# Minibinder variants against a Thermotogae NADH dehydrogenase

The target is NADH dehydrogenase from Thermotogae, possibly a single domain of it: MSKVKVEICVGTTCHIMGSYALVDTLESLPSWIKEKIDYKLSPCFDVCHGHMKPPIVKVEGQYYENMTPDDLKRVIMEILERGDKI

The starting design is a 94-residue minibinder: SLIVKVPLTNFIITLEAFVEGGKLKVFMYIRDKTGSPSLPEQIYKGKSSKALKALDRYIKNLYKNAKSKISFKDFKKLRRIHLRELKKYVKMIN

In silico complex, binder last:
């Protein structure tokens, strides 16, 4: 029912490590998938200074480290499939 | 206020610092050489006496996590210039 919530870290370290490629990935998704996603750009999360390797993304309240475009697509599609949103 | 741009091989990393509400605030933002700046990231807010240590820790962690994209030479340049200029600014506001 509700959209999948995605927050992409765009702090300095995450930017260097490719966070805006993750933004491009979300924007390149088919429109029928994009309408099921609610994303925003976020400055550094508290975990960005801890044990997690950038770039960091928060999806449905869970942090994911070392994210690539393929990883992000996989996580989103798994959540959508599990929720029968696709 | 303080604005310090440091051009590196692939990025320009800017430090901005100013006093607001009696606290020193320090921001960092970045752009690719041809792109628009990223959103500013607040890396410190607090007493001016603690700002240099906070900045140094931040830059060291940045290198640790981004050394596949930032050369040691670029790291040294960034660290040297940002710490030097913030130190001058902290002296000036005190």
């Amino acid at each position: 029912m509700s959209k999948v919530k995605v927050e992409i870290c765009v702090g300095t370290t995450c930017h260097i490590m490719g966070s805006y490629a993750l933004v491009d990935t979300l924007e390149s998704l088919p429109s029928w998938i994009k309408e099921k996603i609610d994303y925003k750009l976020s400055p550094c999360f508290d975990v960005c200074h801890g044990h997690m390797k950038p770039p960091i993304v928060k999806v449905e309240g869970q942090y994911y480290e070392n994210m690539t475009p393929d990883d992000l697509k996989r996580v989103i599609m798994e959540i959508l499939e599990r929720g029968d949103k696709i | 206020s303080l604005i310090v741009k440091v051009p590196l091989t692939n990025f320009i990393i800017t430090l901005e610092a100013f006093v607001e509400g009696g606290k020193l605030k320090v921001f960092m933002y970045i752009r690719d050489k041809t792109g628009s700046p990223s959103l500013p990231e607040q890396i410190y807010k607090g007493k001016s006496s603690k700002a240099l240590k906070a900045l140094d820790r931040y830059i060291k962690n940045l290198y640790k996590n981004a050394k596949s994209k930032i050369s040691f030479k670029d790291f040294k340049k960034l660290r040297r210039i940002h710490l030097r200029e913030l130190k001058k600014y902290v002296k000036m506001i005190n």

All structures and binding effects described here are computed, not measured.

## The binder strand beside target G11, T12 and C44

The first variant is E41→R/A66→W. Binder E41, on strand 4, rests against target G11 and C44 and hydrogen-bonds to the backbone and side chain of T12. Binder A66, on helix 1, touches target I16 and M17. When binding is assessed, the variant is predicted to bind far less strongly than the starting sequence, which remains the working design. No reliable pose emerges. Arginine cannot accept hydrogen bonds as a carboxylate does, and tryptophan may crowd the helix contact.

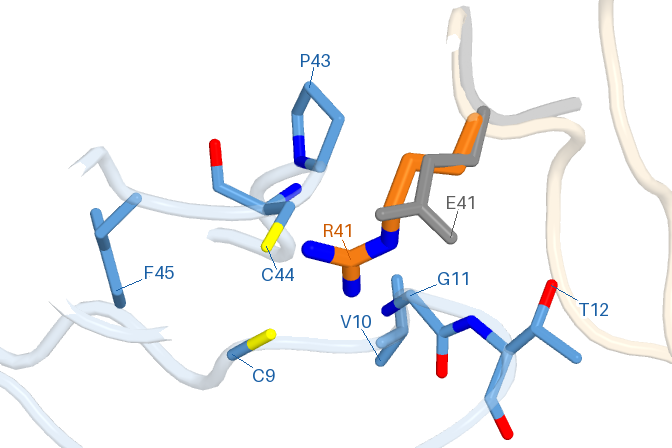
E41→R laid onto the earlier pose near target G11, T12 and C44, with the old side chain gray, the new one orange and target residues blue. Each close-up shows one of several predicted models, with close polar atoms joined by dashes; the text follows the consensus of the predictions, so the two can differ.

Y29→D/E41→L/L62→Y/N65→Y replaces the same glutamate along with binder Y29, which grazes target T12, L62, which meets target T12 and I16, and N65, which meets target P54. With these mutations, the modelled interaction is severely undermined. The binder cannot be placed with confidence, and the lost carboxylate is only one possible cause.

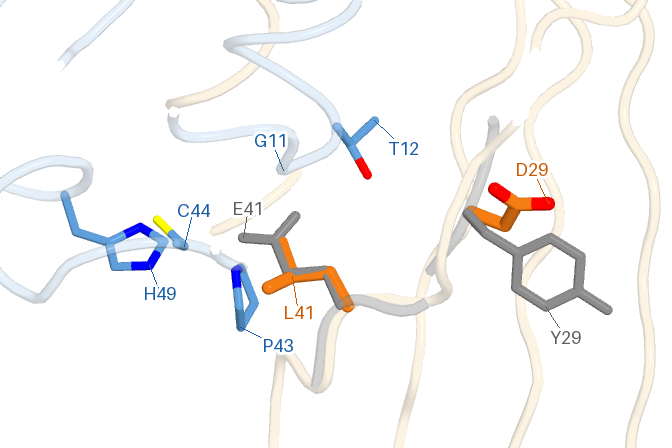
E41→L and Y29→D laid onto the earlier pose, near target G11, T12 and C44.

In F11→S/I13→L/L39→F/N65→S, the outgoing residues touch target I16, T12, V10 and P54, respectively. Swapping in this set is expected to leave a weaker binder. Its pose is uncertain, although serine at binder position 11 plausibly gives up hydrophobic cover for target I16.

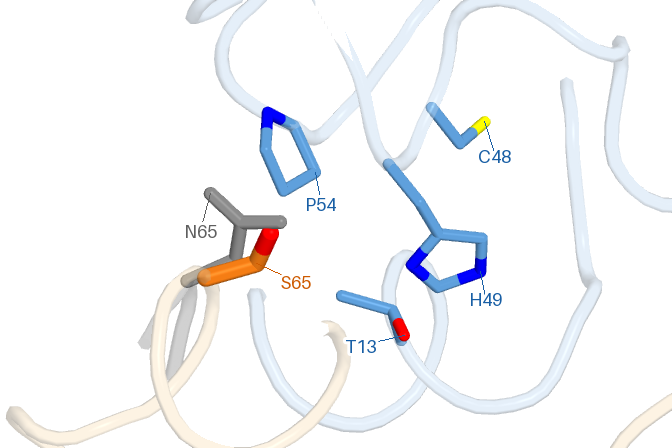
N65→S with target T13, C48, H49 and P54.

E41→L/L62→M changes two binder residues that meet target T12, one through hydrogen bonds and one through packing. Assessed for binding, it is predicted to hold less strongly than the working design. There is no trustworthy pose, but leucine's side chain cannot hydrogen-bond, which again casts suspicion on position 41.

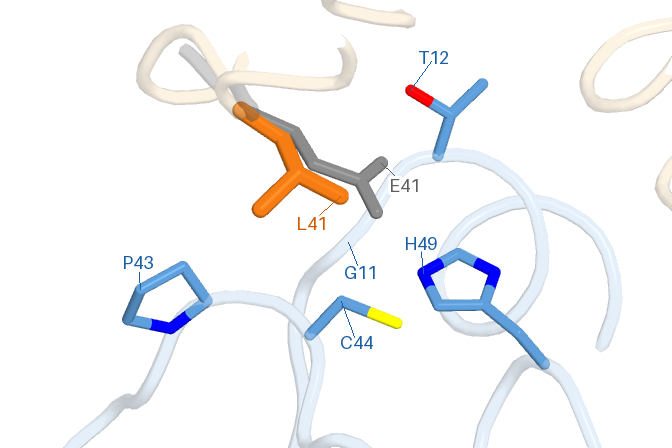
E41→L laid onto the earlier pose, beside target G11, T12 and C44.

E41→D alone shortens the side chain facing target G11, T12 and C44 by one methylene. Due to this mutation, the predicted interaction is reinforced, and the variant becomes the working design. D41 keeps the glutamate's contacts and adds a hydrogen bond to the backbone of target C44. Backbone hydrogen bonds also appear from binder M28, S36 and P37 to target T12, H15 and Y20, respectively, while binder D32 loses its bond to target H15. The shorter acid probably lets the neighbouring loop settle closer.

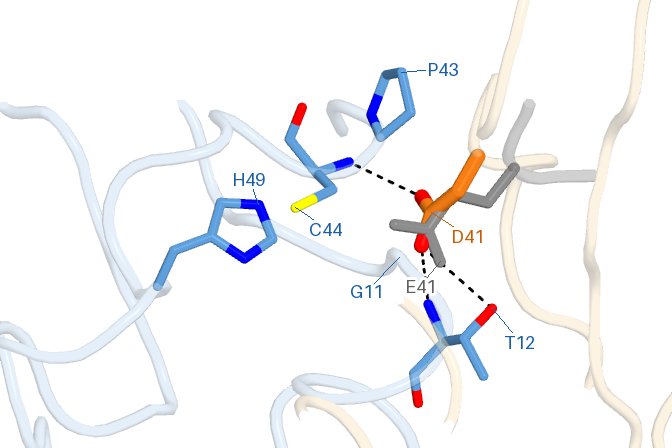
E41→D among target G11, T12, P43 and C44.

F11→V/D41→T puts β-branched residues in place of that aspartate and of the ring touching target I16. The swap is predicted to leave a much weaker binder, with no dependable pose. Threonine is about as long as aspartate, but its neutral hydroxyl probably cannot sustain the same hydrogen bonds. The smaller valine may also contribute.

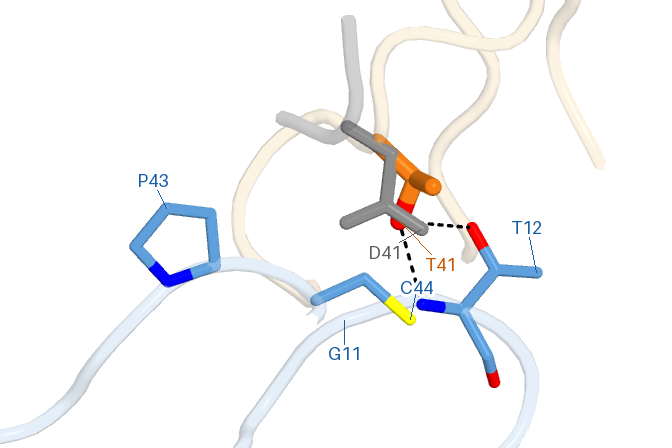
D41→T beside target G11, T12, P43 and C44.

In D32→N/P40→Y/Y58→L/A66→Y, binder D32, P40 and Y58 only brush target H15, P43 and T12 in the working design, while A66 sits against target I16 and M17. The variant's computed binding is far weaker, and its placement is unresolved. Both variants with a large aromatic at position 66 fare poorly, which suggests limited room, though neither isolates that mutation.

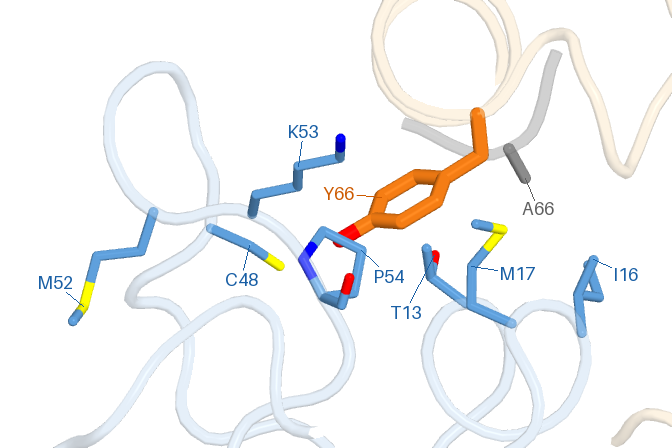
A66→Y laid onto the earlier pose, near target T13, I16, M17 and P54.

D41→R, on its own, reverses the charge of the residue bonded to target T12 and C44. As a result, the predicted interaction is badly undermined. No credible pose is found, but here the loss belongs to one position. Backbone NH groups make good partners for a compact carboxylate, and a long, positive hydrogen-bond donor probably suits this site in neither shape nor chemistry.

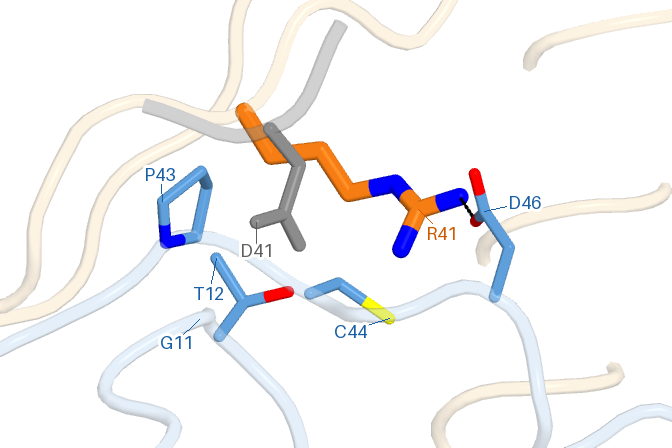
D41→R with target G11, T12, C44 and D46.

## Packing around target V10, I16 and the rim

M28→L/L39→V alters two hydrophobic residues. Binder M28 lies against target T12 and shares a backbone hydrogen bond with it. Binder L39 pairs backbone to backbone with target V10 and nestles among target V10, L41, S42 and P43. Swapping in the pair is expected to weaken the binder. The new contacts cannot be read reliably, but the shorter side chains may not reach as well.

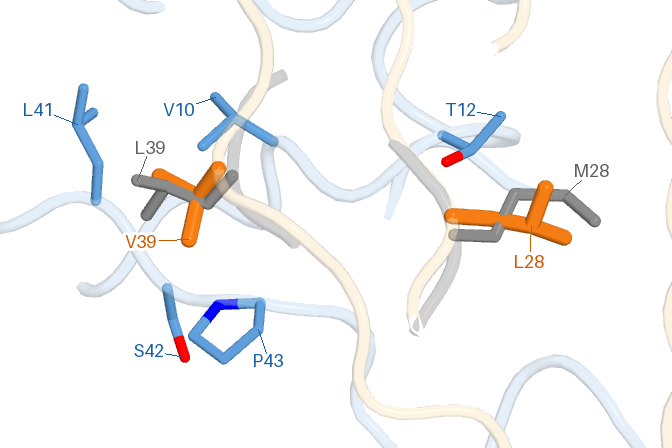
L39→V and M28→L with target V10, T12, L41 and P43.

L39→Y/L62→T changes the same leucine and the helix leucine that touches target T12 and I16. On assessment, the variant is predicted to bind less strongly than the working design. Without a convincing pose the cause stays open, though threonine offers target I16 less hydrophobic surface.

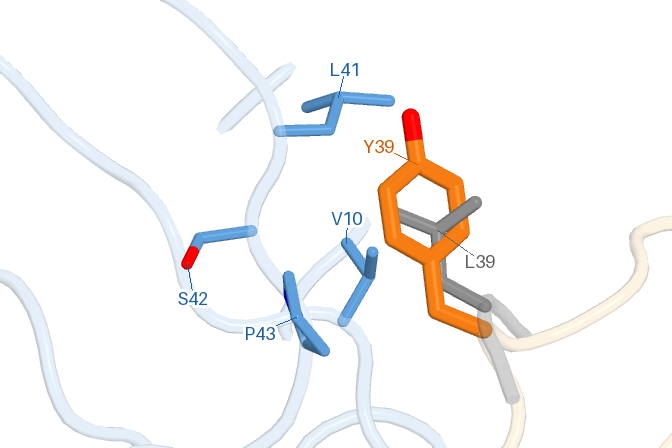
L39→Y against target V10, L41, S42 and P43.

L39→M/P40→W replaces that loop leucine and the adjacent proline, which only skims target P43. Owing to these mutations, the modelled interaction is undermined. Yet M39 keeps the leucine's contacts, W40 still hardly meets the target, and binder D32 regains its hydrogen bond to target H15. The contacts do not explain this result.

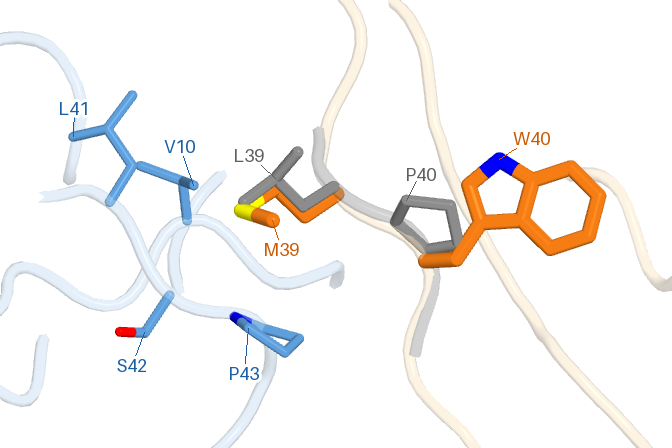
L39→M and P40→W beside target V10, L41, S42 and P43.

K64→T changes a helix 1 lysine in marginal contact with target G50. Swapping in threonine is predicted to leave about as good a binder, and the mutation is not carried forward. T64 has no consistent target contact, and a hydrogen bond from binder N61 to target H49 disappears. Neither that bond nor the lysine seems to matter much.

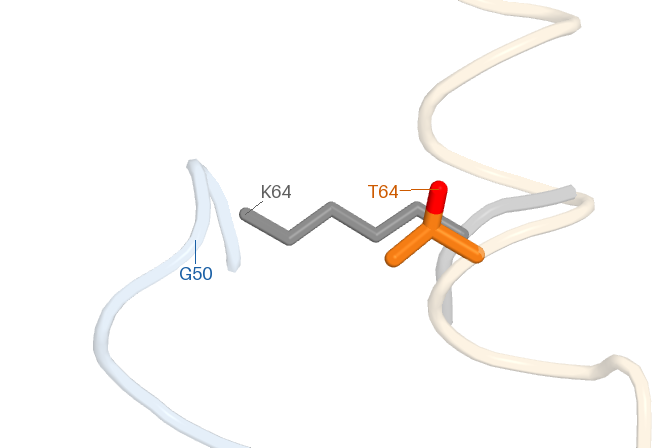
K64→T near target G50.

M28→S/I30→T/L39→A/A66→L shrinks three side chains and enlarges one. Binder M28 touches target T12, I30 covers target T12, H15 and I16, L39 fills the target V10 patch, and A66 meets target I16 and M17. Evaluated for binding, the variant is computed to be weaker than the working design.

S28 keeps its backbone bond but loses its packing, and A39 no longer reaches target L41 or S42. T30 keeps its partners, while L66 adds target T13. Hydrogen bonds to target Y20, C44 and H49 vanish elsewhere. These losses probably outweigh the added packing.

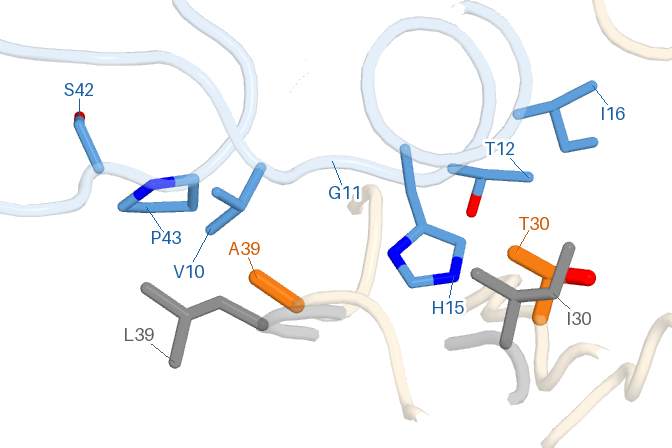
L39→A and I30→T with target V10, T12, H15, I16 and P43.

F11→W/L39→Y enlarges the binder residues lying on target I16 and on the V10 patch. The predicted interaction is essentially undisturbed, and the working design stays. W11 still touches target I16, while Y39 keeps only its packing against target V10 and P43. Backbone bonds at binder positions 28, 36 and 37 go too, and binder D32 bonds to target H15. The larger rings may compensate. Since tyrosine is tolerated here, L62→T becomes the likelier cause of the decline with L39→Y/L62→T.

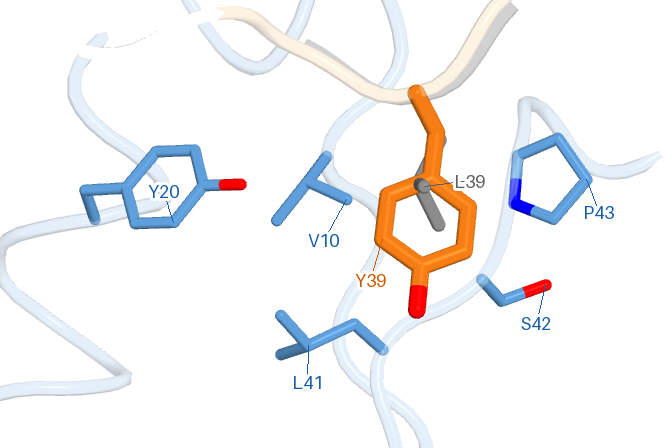
L39→Y with target V10, Y20, L41 and P43.

I30→Y/Y58→T replaces the strand 3 isoleucine over target T12, H15 and I16, and a helix tyrosine that scarcely reaches target T12. This exchange is expected to leave a far weaker binder. No well-defined pose results. A tyrosine ring may be too large for position 30, although the mutation at 58 could also unsettle the binder's fold.

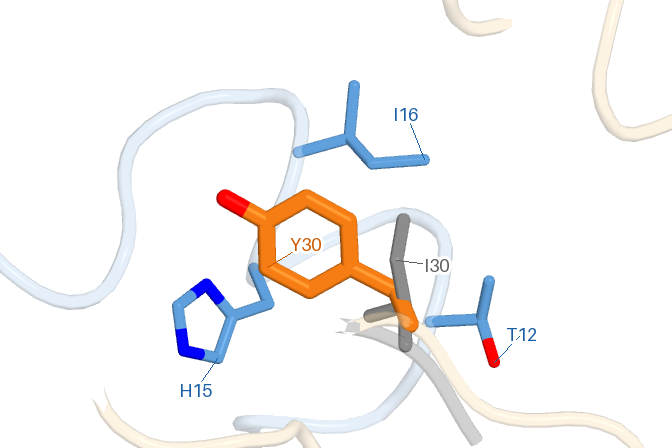
I30→Y facing target T12, H15 and I16.

## Target H15 and Y20, and the loop from G50 to P54

S36→R/P37→E changes two binder loop residues that make backbone hydrogen bonds with target H15 and Y20, respectively. When binding is assessed, the variant is predicted to bind more strongly, and it becomes the working design. Both bonds persist, and R36 adds packing against target Y20 and a salt bridge to target D24. Binder D32 bonds to target H15, while binder N61 loses its bond to target H49. Arginine's reach plausibly helps, but its share cannot be separated from that of E37.

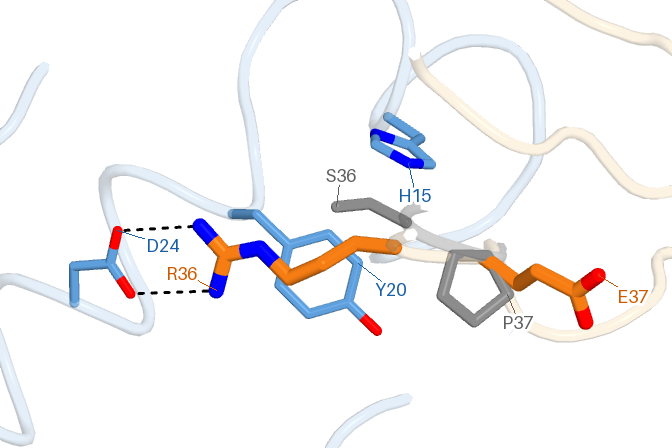
S36→R and P37→E with target H15, Y20 and D24.

S38→H/D41→E enlarges the serine tucked against target G11 and H15 and lengthens the acid bonded to target T12 and C44. Due to this pair, the computed interaction is greatly undermined. H38 touches target V10 instead. E41 stays bonded to target T12 but trades the C44 backbone bond for one to target H49. The backbone bonds at binder positions 28, 36 and 37 are lost, undoing what accompanied E41→D. Either larger residue may push the loop out of place.

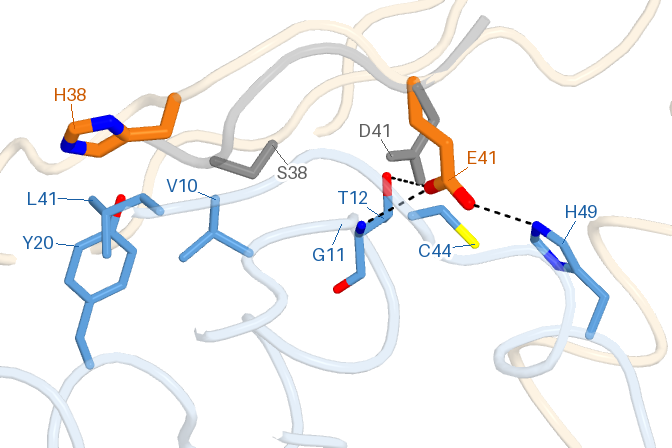
D41→E and S38→H near target V10, T12, C44 and H49.

I30→S/R36→I/Y58→F/N65→F spans the interface. Binder I30 covers target T12, H15 and I16, R36 engages target H15, Y20 and D24, Y58 grazes target T12, and N65 touches only target P54. Swapping in all four is predicted to leave a much stronger binder, which becomes the working design.

F65 spreads along target G50, H51, M52, K53 and P54, and S30 hydrogen-bonds to target H15. I36 keeps the backbone bond and the packing on target Y20 without the salt bridge, and F58 stays peripheral. Binder L62 loses contact with target T12, and binder A66 with target I16. The broad ring contact and the new hydrogen bond are plausible sources of the gain, but no mutation is isolated.

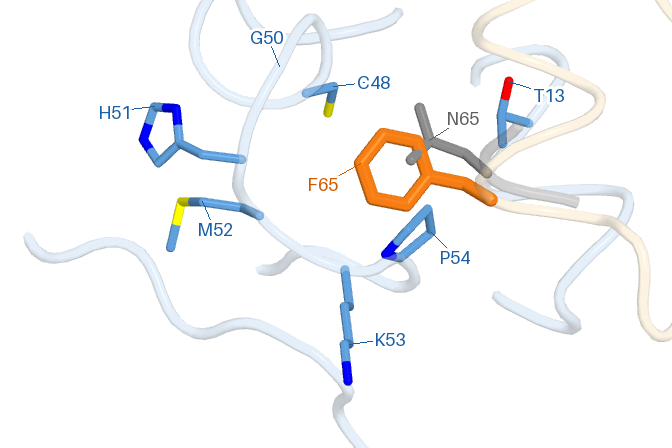
N65→F beside target G50, H51, M52, K53 and P54.

D32→T/S38→H/S68→L/K69→E alters four binder loop residues. D32 touches and hydrogen-bonds to target H15, S38 lies against target G11 and H15, S68 brushes target M17, and K69 rests on target I16. Assessed against the working design, the variant is predicted to bind far less strongly and is set aside. Its pose is unreliable. Histidine at 38 again accompanies a large loss, suggesting a tight space, though it is never tested alone.

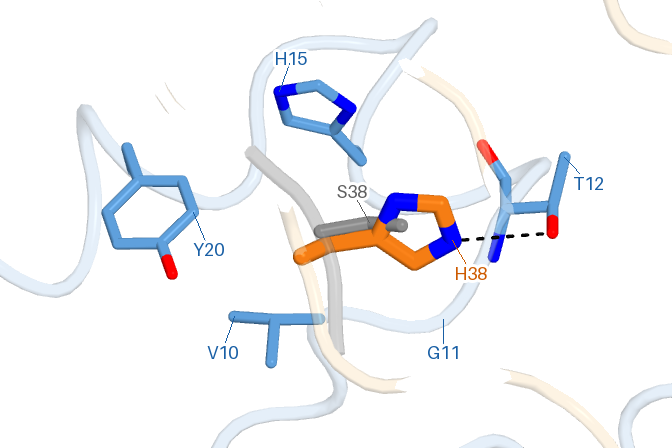
S38→H with target V10, G11, H15 and Y20.

## The whole interface

The best design overall is I30→S/S36→I/P37→E/E41→D/Y58→F/N65→F relative to the start. It is predicted to bind far more strongly than the starting design, and its interface is modelled with confidence.

Its sequence is: SLIVKVPLTNFIITLEAFVEGGKLKVFMYSRDKTGIESLPDQIYKGKSSKALKALDRFIKNLYKFAKSKISFKDFKKLRRIHLRELKKYVKMIN

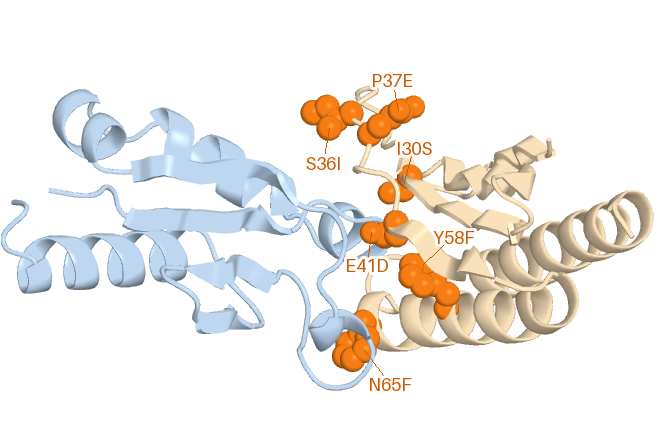
The final complex, with the target pale blue, the binder pale orange and side chains that differ from the start as orange spheres.

The predictions most clearly favor aspartate at binder position 41, where a short carboxylate hydrogen-bonds to target T12 and the backbone of C44. Single mutations rank it above glutamate and far above arginine, and every variant with leucine or threonine there falls behind.

The other preferences are inferred from combined mutations. The models favor a binder loop from 36 to 39 that makes backbone bonds with target H15, Y20 and V10. Position 36 suits a side chain large enough to lie on target Y20, with no need for a charge. Position 38 suits a small serine, and 39 suits leucine, with tyrosine tolerated in one setting. Binder S30 and D32 give target H15 polar partners, while binder F11, L62, K69 and I70 surround target I16 with nonpolar surface. Binder M28 covers target T12, and phenylalanine at 65 covers the target loop from G50 to P54.

The predictions argue against large rings at binder positions 30, 38 and 66, against trimming the hydrophobic side chains at 11, 28, 39 and 62, and above all against giving up the carboxylate at 41.